# Side-chain swaps in a minibinder against ribosomal protein S18-alanine N-acetyltransferase

The target was bacterial ribosomal protein S18-alanine N-acetyltransferase, an enzyme that acetylates the N-terminus of ribosomal protein S18. The site spanned several strands, their neighbouring loops and one helix, mixing hydrophobic and charged side chains. The binder was an 85-residue minibinder.

Target sequence: MRRRHVAEVLPIEHASYPRPWTAGVFHSEIEMMRRGERHYLIARDGNEIVGYGGVMFVVDDAHVTNIAVAARRQRQGIATRLLAELAWDAIDHGCVALTLEVRVSNTGAQALYREFGFVPAGVRKRYYENVEDAIVMWCNDLALPEYRDRLRELCPEVDR

Starting binder sequence: MSEVERVAYEVKDKLVRALEKGERAYKRGEITLEEFQEVAQAAEEAYDEKFRPVTENNLQADLQVVKAIYVLLLRELRLLYERMQ

Folding the sequences together gives this model.
Amino acid sequence: MRRRHVAEVLPIEHASYPRPWTAGVFHSEIEMMRRGERHYLIARDGNEIVGYGGVMFVVDDAHVTNIAVAARRQRQGIATRLLAELAWDAIDHGCVALTLEVRVSNTGAQALYREFGFVPAGVRKRYYENVEDAIVMWCNDLALPEYRDRLRELCPEVDR
Amino acid sequence: MSEVERVAYEVKDKLVRALEKGERAYKRGEITLEEFQEVAQAAEEAYDEKFRPVTENNLQADLQVVKAIYVLLLRELRLLYERMQ
Repeated sequence: MRRRHVAEVLPIEHASYPRPWTAGVFHSEIEMMRRGERHYLIARDGNEIVGYGGVMFVVDDAHVTNIAVAARRQRQGIATRLLAELAWDAIDHGCVALTLEVRVSNTGAQALYREFGFVPAGVRKRYYENVEDAIVMWCNDLALPEYRDRLRELCPEVDR
Repeated sequence: MSEVERVAYEVKDKLVRALEKGERAYKRGEITLEEFQEVAQAAEEAYDEKFRPVTENNLQADLQVVKAIYVLLLRELRLLYERMQ
């Protein structure tokens, strides 16, 4: 993700999150990428941005900050490919674990994360809009060779 | 360092000390693993409650700082669980 992409990312962000990031927040996060503390990706179909995702690096842990796909492009494996790329980026950064939050109501995303080796590890009460709980999920296996094999099976297009 | 960042580190360090006390109690057989998990859940909730005004007031720069320090707390929990096994 570069500064010139933010204008196309914002409509997806606004459709995906009730408290969307501003352009200023995206620009700040892109600046943090220069320090190696963040990594943000875009997904393209031709010249169109159809999704994006990001990860925050904290010592040897990575935290997925967002994964979003344009509503008309959902259920086409774009989120799977974004998550695989972010997991490989975390491995390449030297991380041993990957974590995220997900809505308790989002059973589809939870199923995807379980396929990637995430397990539930806690609950953040009323985390979403002060009304819906988040499940905190962890994947602790990033350093294991077997996890690289799992990534290759789940998304062979992004093999590293 | 911002005031929010400084307070978040102080809160995180205080919660880590409480979790380390819980770890020692677990290793001494004074509490179960499930009871320690309740202490861990309470620590995470205390962090969320302390910084709820930041998250509700949409202070975007402060939100990223609070999130980064929350991930440090989660990392300390991961390390605690690894040495409790």

All structures and binding outcomes here were computed, and none was measured. Each step applied one or more swaps to the best design so far and was judged against it.

## Step 1: Arg78→Asn

Arg78→Asn probably impaired binding, according to the prediction. Arg78, on the binder's third helix, had formed salt bridges with target Asp60 and Asp61 and rested against target Ala97 and Trp138. The variant could not be placed reliably on the target. Short, neutral asparagine presumably supplied neither the reach nor the charge for this acidic loop, and Arg78 stayed.

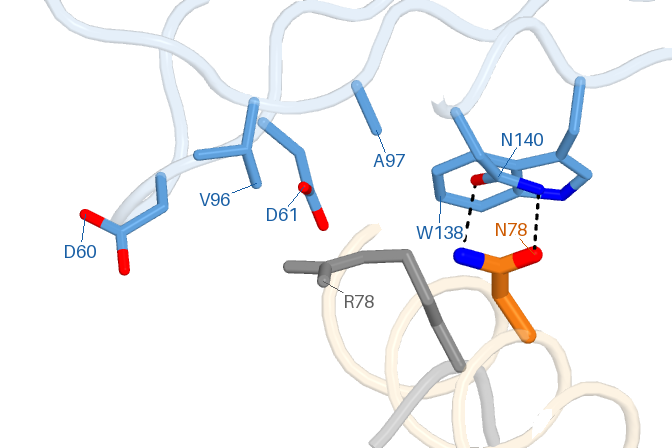
Arg78→Asn, with the old side chain in gray, the new one in orange and target residues including Asp60, Asp61 and Trp138 in blue. Here and below, any dashes link polar atoms that lie close in one sampled model; only those that persist from model to model count as bonds in the text.

## Step 2: Thr55→Arg

All told, the Thr55→Arg variant was predicted to bind the target far more strongly. Thr55, on the binder's second helix, had made no lasting contact. Arginine lay against target Tyr127, hydrogen-bonded to its backbone and made a backbone hydrogen bond with target Arg19. Binder Gln60 also gained contacts with target Pro20, Trp21 and Thr22. The longer reach seemed to outweigh any repulsion from nearby target Arg124, and the swap was carried forward.

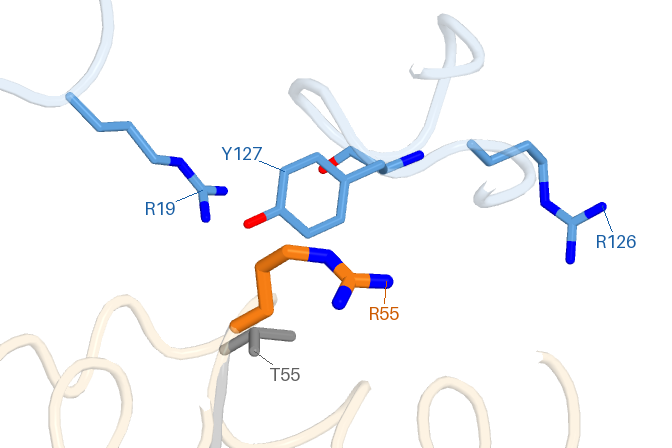
Thr55→Arg beside target Arg19, Arg126 and Tyr127.

## Step 3: Glu45→Asp + Ala68→Pro

Predicted binding with Glu45→Asp + Ala68→Pro improved. On the second helix, Asp45 kept the salt bridge to target Lys125 and now also packed against it. On the third, Pro68 settled onto target Met56, which alanine had only grazed. Binder Leu59 gained contact with target Trp21 and Val25, although binder Arg55 and Gln60 lost hydrogen bonds. Closer packing may explain the gain, but neither swap was tested alone. Both were kept.

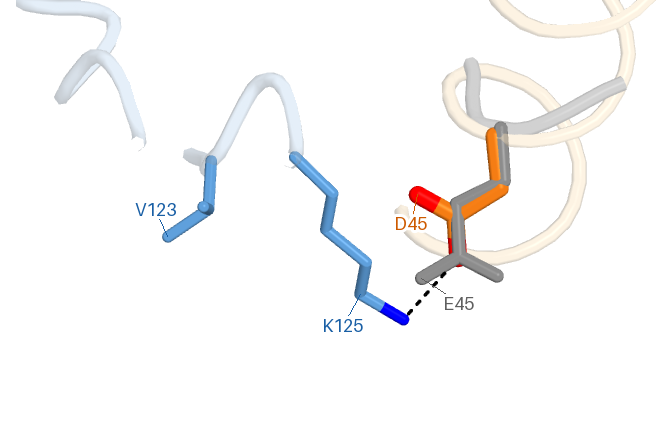
Glu45→Asp beside target Val123 and Lys125.

## Step 4: Asp48→Tyr + Arg75→Leu + Leu77→Trp

The thing to know about Asp48→Tyr + Arg75→Leu + Leu77→Trp is that it greatly weakened the modelled interaction. Binder Asp48 and Arg75 had formed salt bridges with target Arg124 and Asp60 respectively, and binder Leu77 had leaned on target Trp138. No dependable bound arrangement emerged for the variant. Losing charge pairs while adding bulky rings was a plausible cause, and all three swaps were dropped.

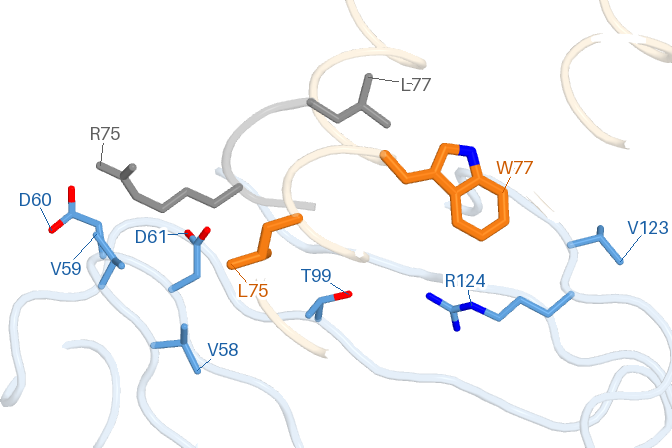
Arg75→Leu + Leu77→Trp, with target residues including Val59, Asp60 and Asp61.

## Step 5: Glu44→Ile + Lys67→Glu + Tyr70→Phe

Glu44→Ile + Lys67→Glu + Tyr70→Phe was predicted to improve binding. Lys67, on the third helix, had paired with target Glu101 and touched target Met56, His63 and Tyr127, but sat near the positive target Arg124. Glu67 reversed this, pairing with Arg124 and sitting near the negative Glu101. Binder Phe70 lay against Arg124 as tyrosine had, and position 44 stayed peripheral. Pairing with the arginine may have helped, though no swap was isolated. All three were carried forward.

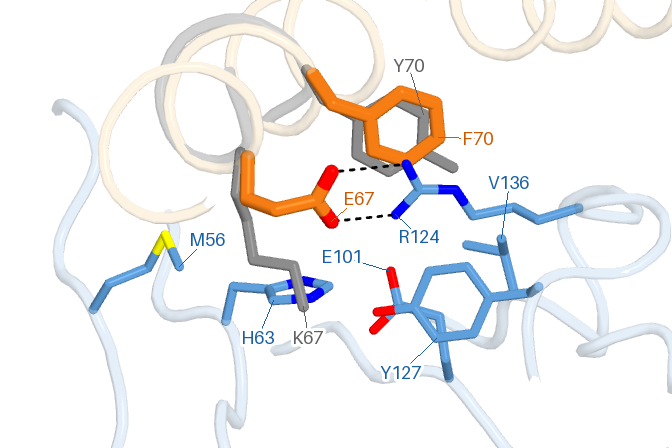
Lys67→Glu + Tyr70→Phe, with target residues including Glu101, Arg124 and Tyr127.

## Step 6: Arg52→Lys

All told, the Arg52→Lys variant was expected to bind about as well as before. Arg52, on the second helix, had hydrogen-bonded to the backbone of target Lys125 while lying near the like charge of target Arg126. Lysine made no persistent contact, so the lost bond and the relieved repulsion may have cancelled. Arg52 stayed.

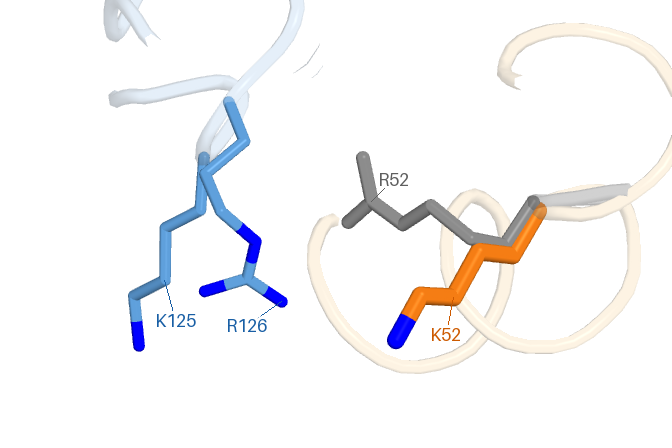
Arg52→Lys beside target Lys125 and Arg126.

## Step 7: Glu67→Asp + Phe70→Gln + Leu77→Ile

Computed binding with Glu67→Asp + Phe70→Gln + Leu77→Ile worsened sharply. Binder Asp67 still paired with target Arg124, and binder Gln70 still touched it. Further along the third helix, Ile77 and the unchanged Tyr81 both lost contact with target Trp138. That loss, or the removal of a flat ring from beside the arginine, could account for the drop. None of the swaps was kept.

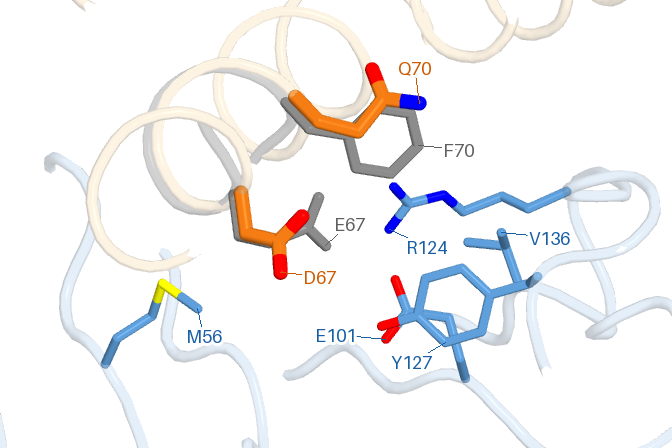
Glu67→Asp + Phe70→Gln, with target residues including Glu101, Arg124 and Val136.

## Step 8: Glu56→Ser + Gln64→Leu

Glu56→Ser + Gln64→Leu weakened the predicted interaction with the target. Gln64, on the third helix, had hydrogen-bonded to target Ser28 and Glu29, whereas leucine rested on target Met32. Binder Ser56 touched target Arg19 but lacked glutamate's backbone hydrogen bond to it and its contact with target Asn130. Binder Arg55 also shifted to new partners. The new contacts apparently did not repay the lost hydrogen bonds, and the pair was dropped.

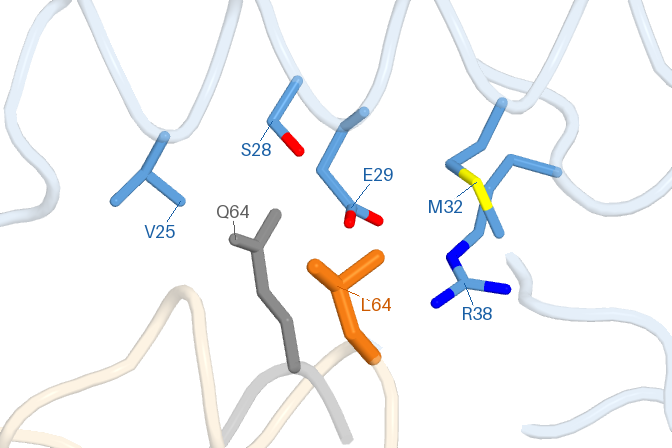
Gln64→Leu, with target residues including Ser28, Glu29 and Met32.

## Step 9: Asp45→Asn + Phe70→Val

Asp45→Asn + Phe70→Val probably impaired binding, as modelled. The binder's neutral Asn45 gave up the salt bridge to target Lys125 and only brushed it. Binder Val70 still met target Arg124, but valine offers less surface than an aromatic ring. Either change could have been responsible, and neither was kept.

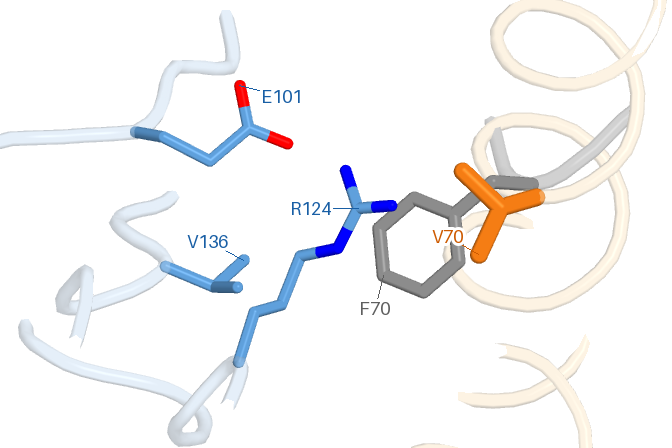
Phe70→Val beside target Glu101, Arg124 and Val136.

## Step 10: Glu67→Gln + Leu72→Met

All told, the Glu67→Gln + Leu72→Met variant was predicted to bind much as before. Binder Gln67 traded the salt bridge for hydrogen bonds to target His63, Glu101, Arg124 and Tyr127, and touched target Met56. An amide both donates and accepts hydrogen bonds, which may suit a spot between opposite charges. Binder Met72 covered target Val58 as leucine had. The best design so far was unchanged.

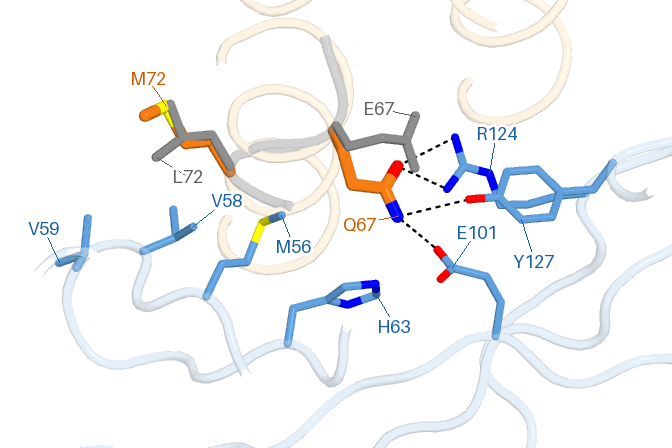
Glu67→Gln + Leu72→Met, with target residues including Val58, His63, Glu101 and Arg124.

## Step 11: Phe70→Glu + Leu72→Phe

Modelled binding with Phe70→Glu + Leu72→Phe worsened greatly. Binder Glu70 formed a salt bridge with target Arg124, but binder Glu67 lost its own. Binder Phe72 kept contact with target Val58 and extended to target Val59. The variant seemed to have given up a ring at position 70 merely to relocate a charge pair, although extra bulk at 72 may also have hurt. Both swaps were discarded.

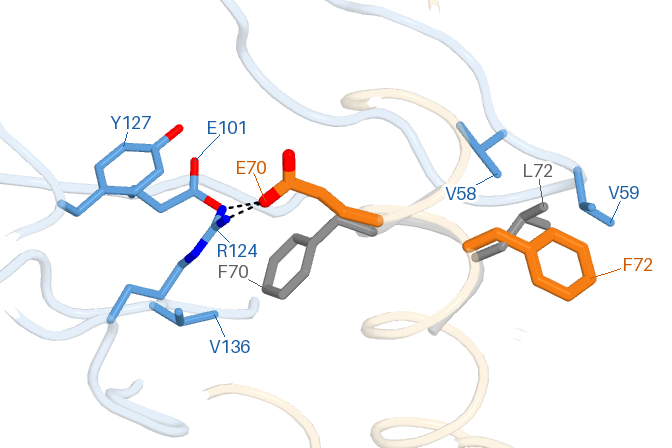
Phe70→Glu + Leu72→Phe, with target residues including Val58, Val59 and Arg124.

## Step 12: Arg55→Met + Glu56→Asp

The thing to know about Arg55→Met + Glu56→Asp is that it left the computed interaction essentially alone. Binder Met55 still lay against target Tyr127, binder Asp56 still met target Asn130, and both kept their backbone hydrogen bonds with target Arg19. This suggested that length mattered more than charge at position 55. The swaps were not adopted.

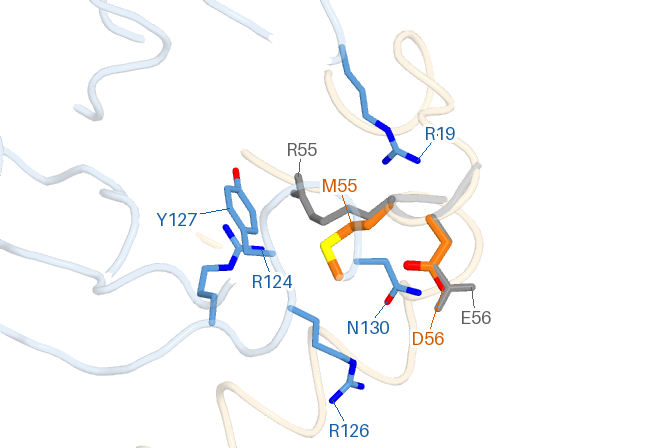
Arg55→Met + Glu56→Asp, with target residues including Arg19, Tyr127 and Asn130.

## Step 13: Val71→Asn + Leu77→Ile

Val71→Asn + Leu77→Ile made no appreciable difference to predicted binding. Asn71, on the third helix, kept valine's contacts with target Val58 and His63, hydrogen-bonded to that histidine and reached target Met56. Binder Ile77 held on to target Trp138 this time, joined by binder Leu74, so isoleucine alone was unlikely to explain step 7. Val71 and Leu77 stayed.

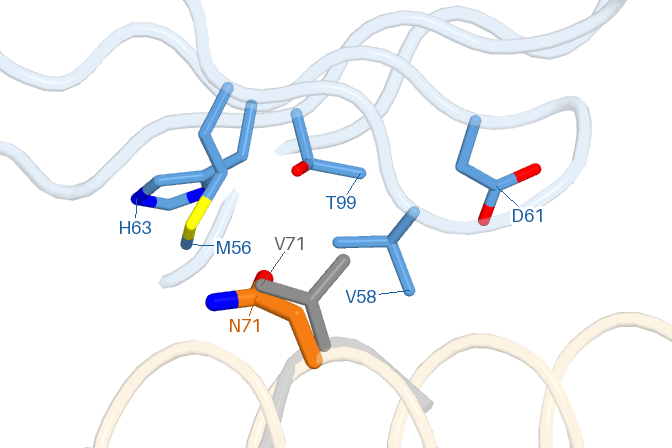
Val71→Asn, with target residues including Met56, Val58 and His63.

## Step 14: Ile44→Leu

All told, the Ile44→Leu variant was computed to bind about equally well. Ile44, on the second helix, had skimmed the target strand from Ala121 to Arg124, and leucine skimmed only target Ala121 and Gly122. So marginal a position probably had little reason to prefer either isomer. Ile44 remained.

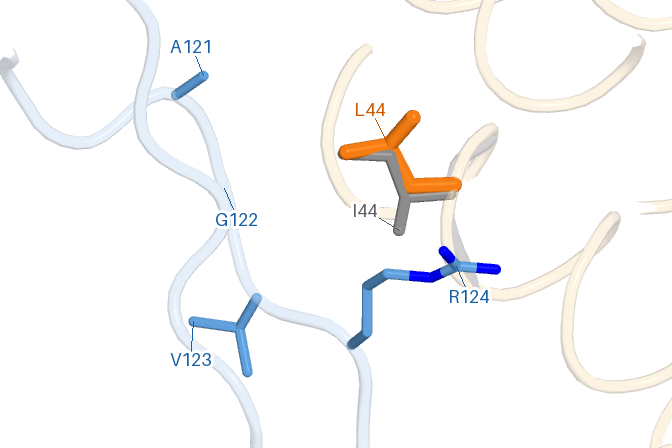
Ile44→Leu beside target Ala121, Gly122, Val123 and Arg124.

## Step 15: Asp48→Glu + Glu56→Trp + Leu77→Ala

Predicted binding with Asp48→Glu + Glu56→Trp + Leu77→Ala worsened. Binder Glu48 preserved the salt bridge to target Arg124, and binder Trp56 kept that position's contacts while adding target Glu129. Binder Ala77, however, hardly reached target Trp138, and binder Tyr81 lost it too. Uncovering this tryptophan was the most visible candidate for the decline, though it was not tested separately. The set was dropped.

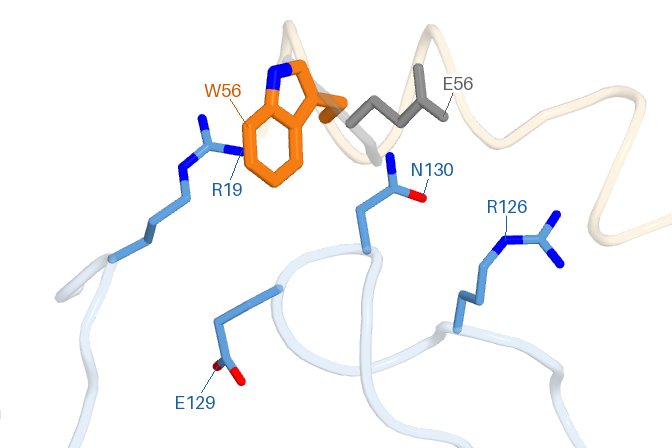
Glu56→Trp beside target Arg19, Arg126, Glu129 and Asn130.

## Step 16: Gln41→Phe + Gln64→Arg + Pro68→Arg

Gln41→Phe + Gln64→Arg + Pro68→Arg weakened the modelled interaction. Phe41, on the second helix, exchanged a hydrogen bond to the backbone of target Val123 for contact with target Ala121 and Gly122. Binder Arg64 still engaged target Ser28 and Glu29, and binder Arg68 lay on target Met56 and Val58. Binder Gln60, however, came away from target Pro20, Trp21 and Thr22, perhaps displaced by the larger side chains along its helix. Nothing was carried forward.

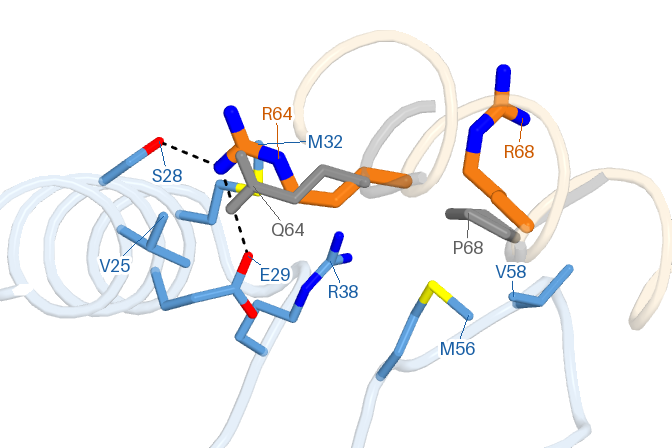
Gln64→Arg + Pro68→Arg, with target residues including Ser28, Glu29, Met56 and Val58.

## Step 17: Ile44→Gln + Gln64→His

Ile44→Gln + Gln64→His was predicted to impair binding. Binder Gln44 gained a hydrogen bond to the backbone of target Ala121. Binder His64 kept the bond to target Glu29 but not the one to target Ser28, and binder Gln60 lost its bond to the backbone of target Thr22. The rigid histidine ring may have fitted less well than glutamine's flexible amide. Neither swap was kept.

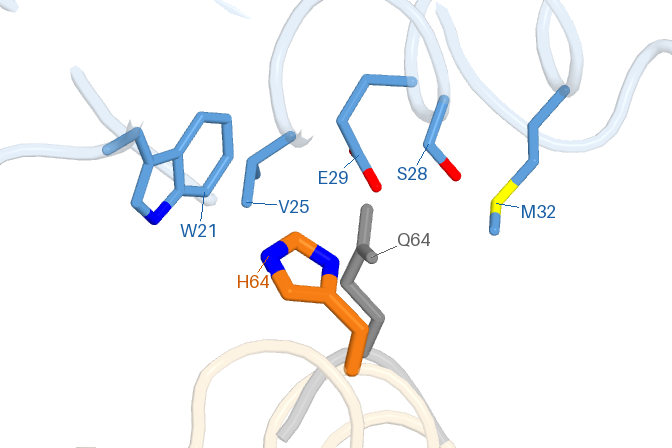
Gln64→His, with target residues including Val25, Ser28 and Glu29.

## The final design

The best design overall came from step 5 and carried Glu44→Ile + Glu45→Asp + Thr55→Arg + Lys67→Glu + Ala68→Pro + Tyr70→Phe. It was predicted to bind far better than the start, with a confidently modelled interface.

Final binder sequence: MSEVERVAYEVKDKLVRALEKGERAYKRGEITLEEFQEVAQAAIDAYDEKFRPVRENNLQADLQVVEPIFVLLLRELRLLYERMQ

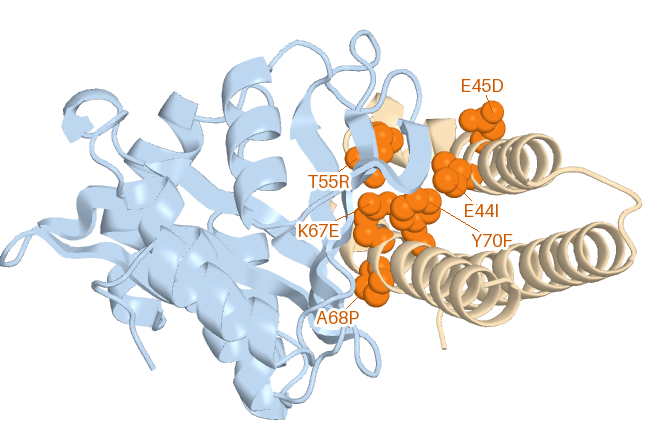
The whole final complex, with the target in pale blue, the binder in pale orange and side chains that differ from the start as orange spheres.

## What this target wants from a binder

The predictions favored matching charges on both binder helices: arginines at 75 and 78 facing the target's Asp60–Asp61 loop, and acidic residues at 45 and 48 facing target Lys125 and Arg124. They also favored a long side chain at 55, arginine or methionine, reaching target Tyr127. The evidence was most direct for 55 and 78, which were each changed alone.

Combined swaps pointed to an aromatic ring at binder position 70 against target Arg124, a leucine-sized side chain at 77 covering target Trp138 together with binder Tyr81, and glutamines at 60 and 64 hydrogen-bonding to the target's Pro20–Glu29 stretch. Glutamate or glutamine served at binder position 67, and positions 44, 52 and 71 tolerated replacements of similar size.

The predictions disfavored variants that removed the charge at 45, 48, 75 or 78, lost the ring at 70, uncovered target Trp138 or replaced binder Gln64, even when some of those variants gained contacts elsewhere.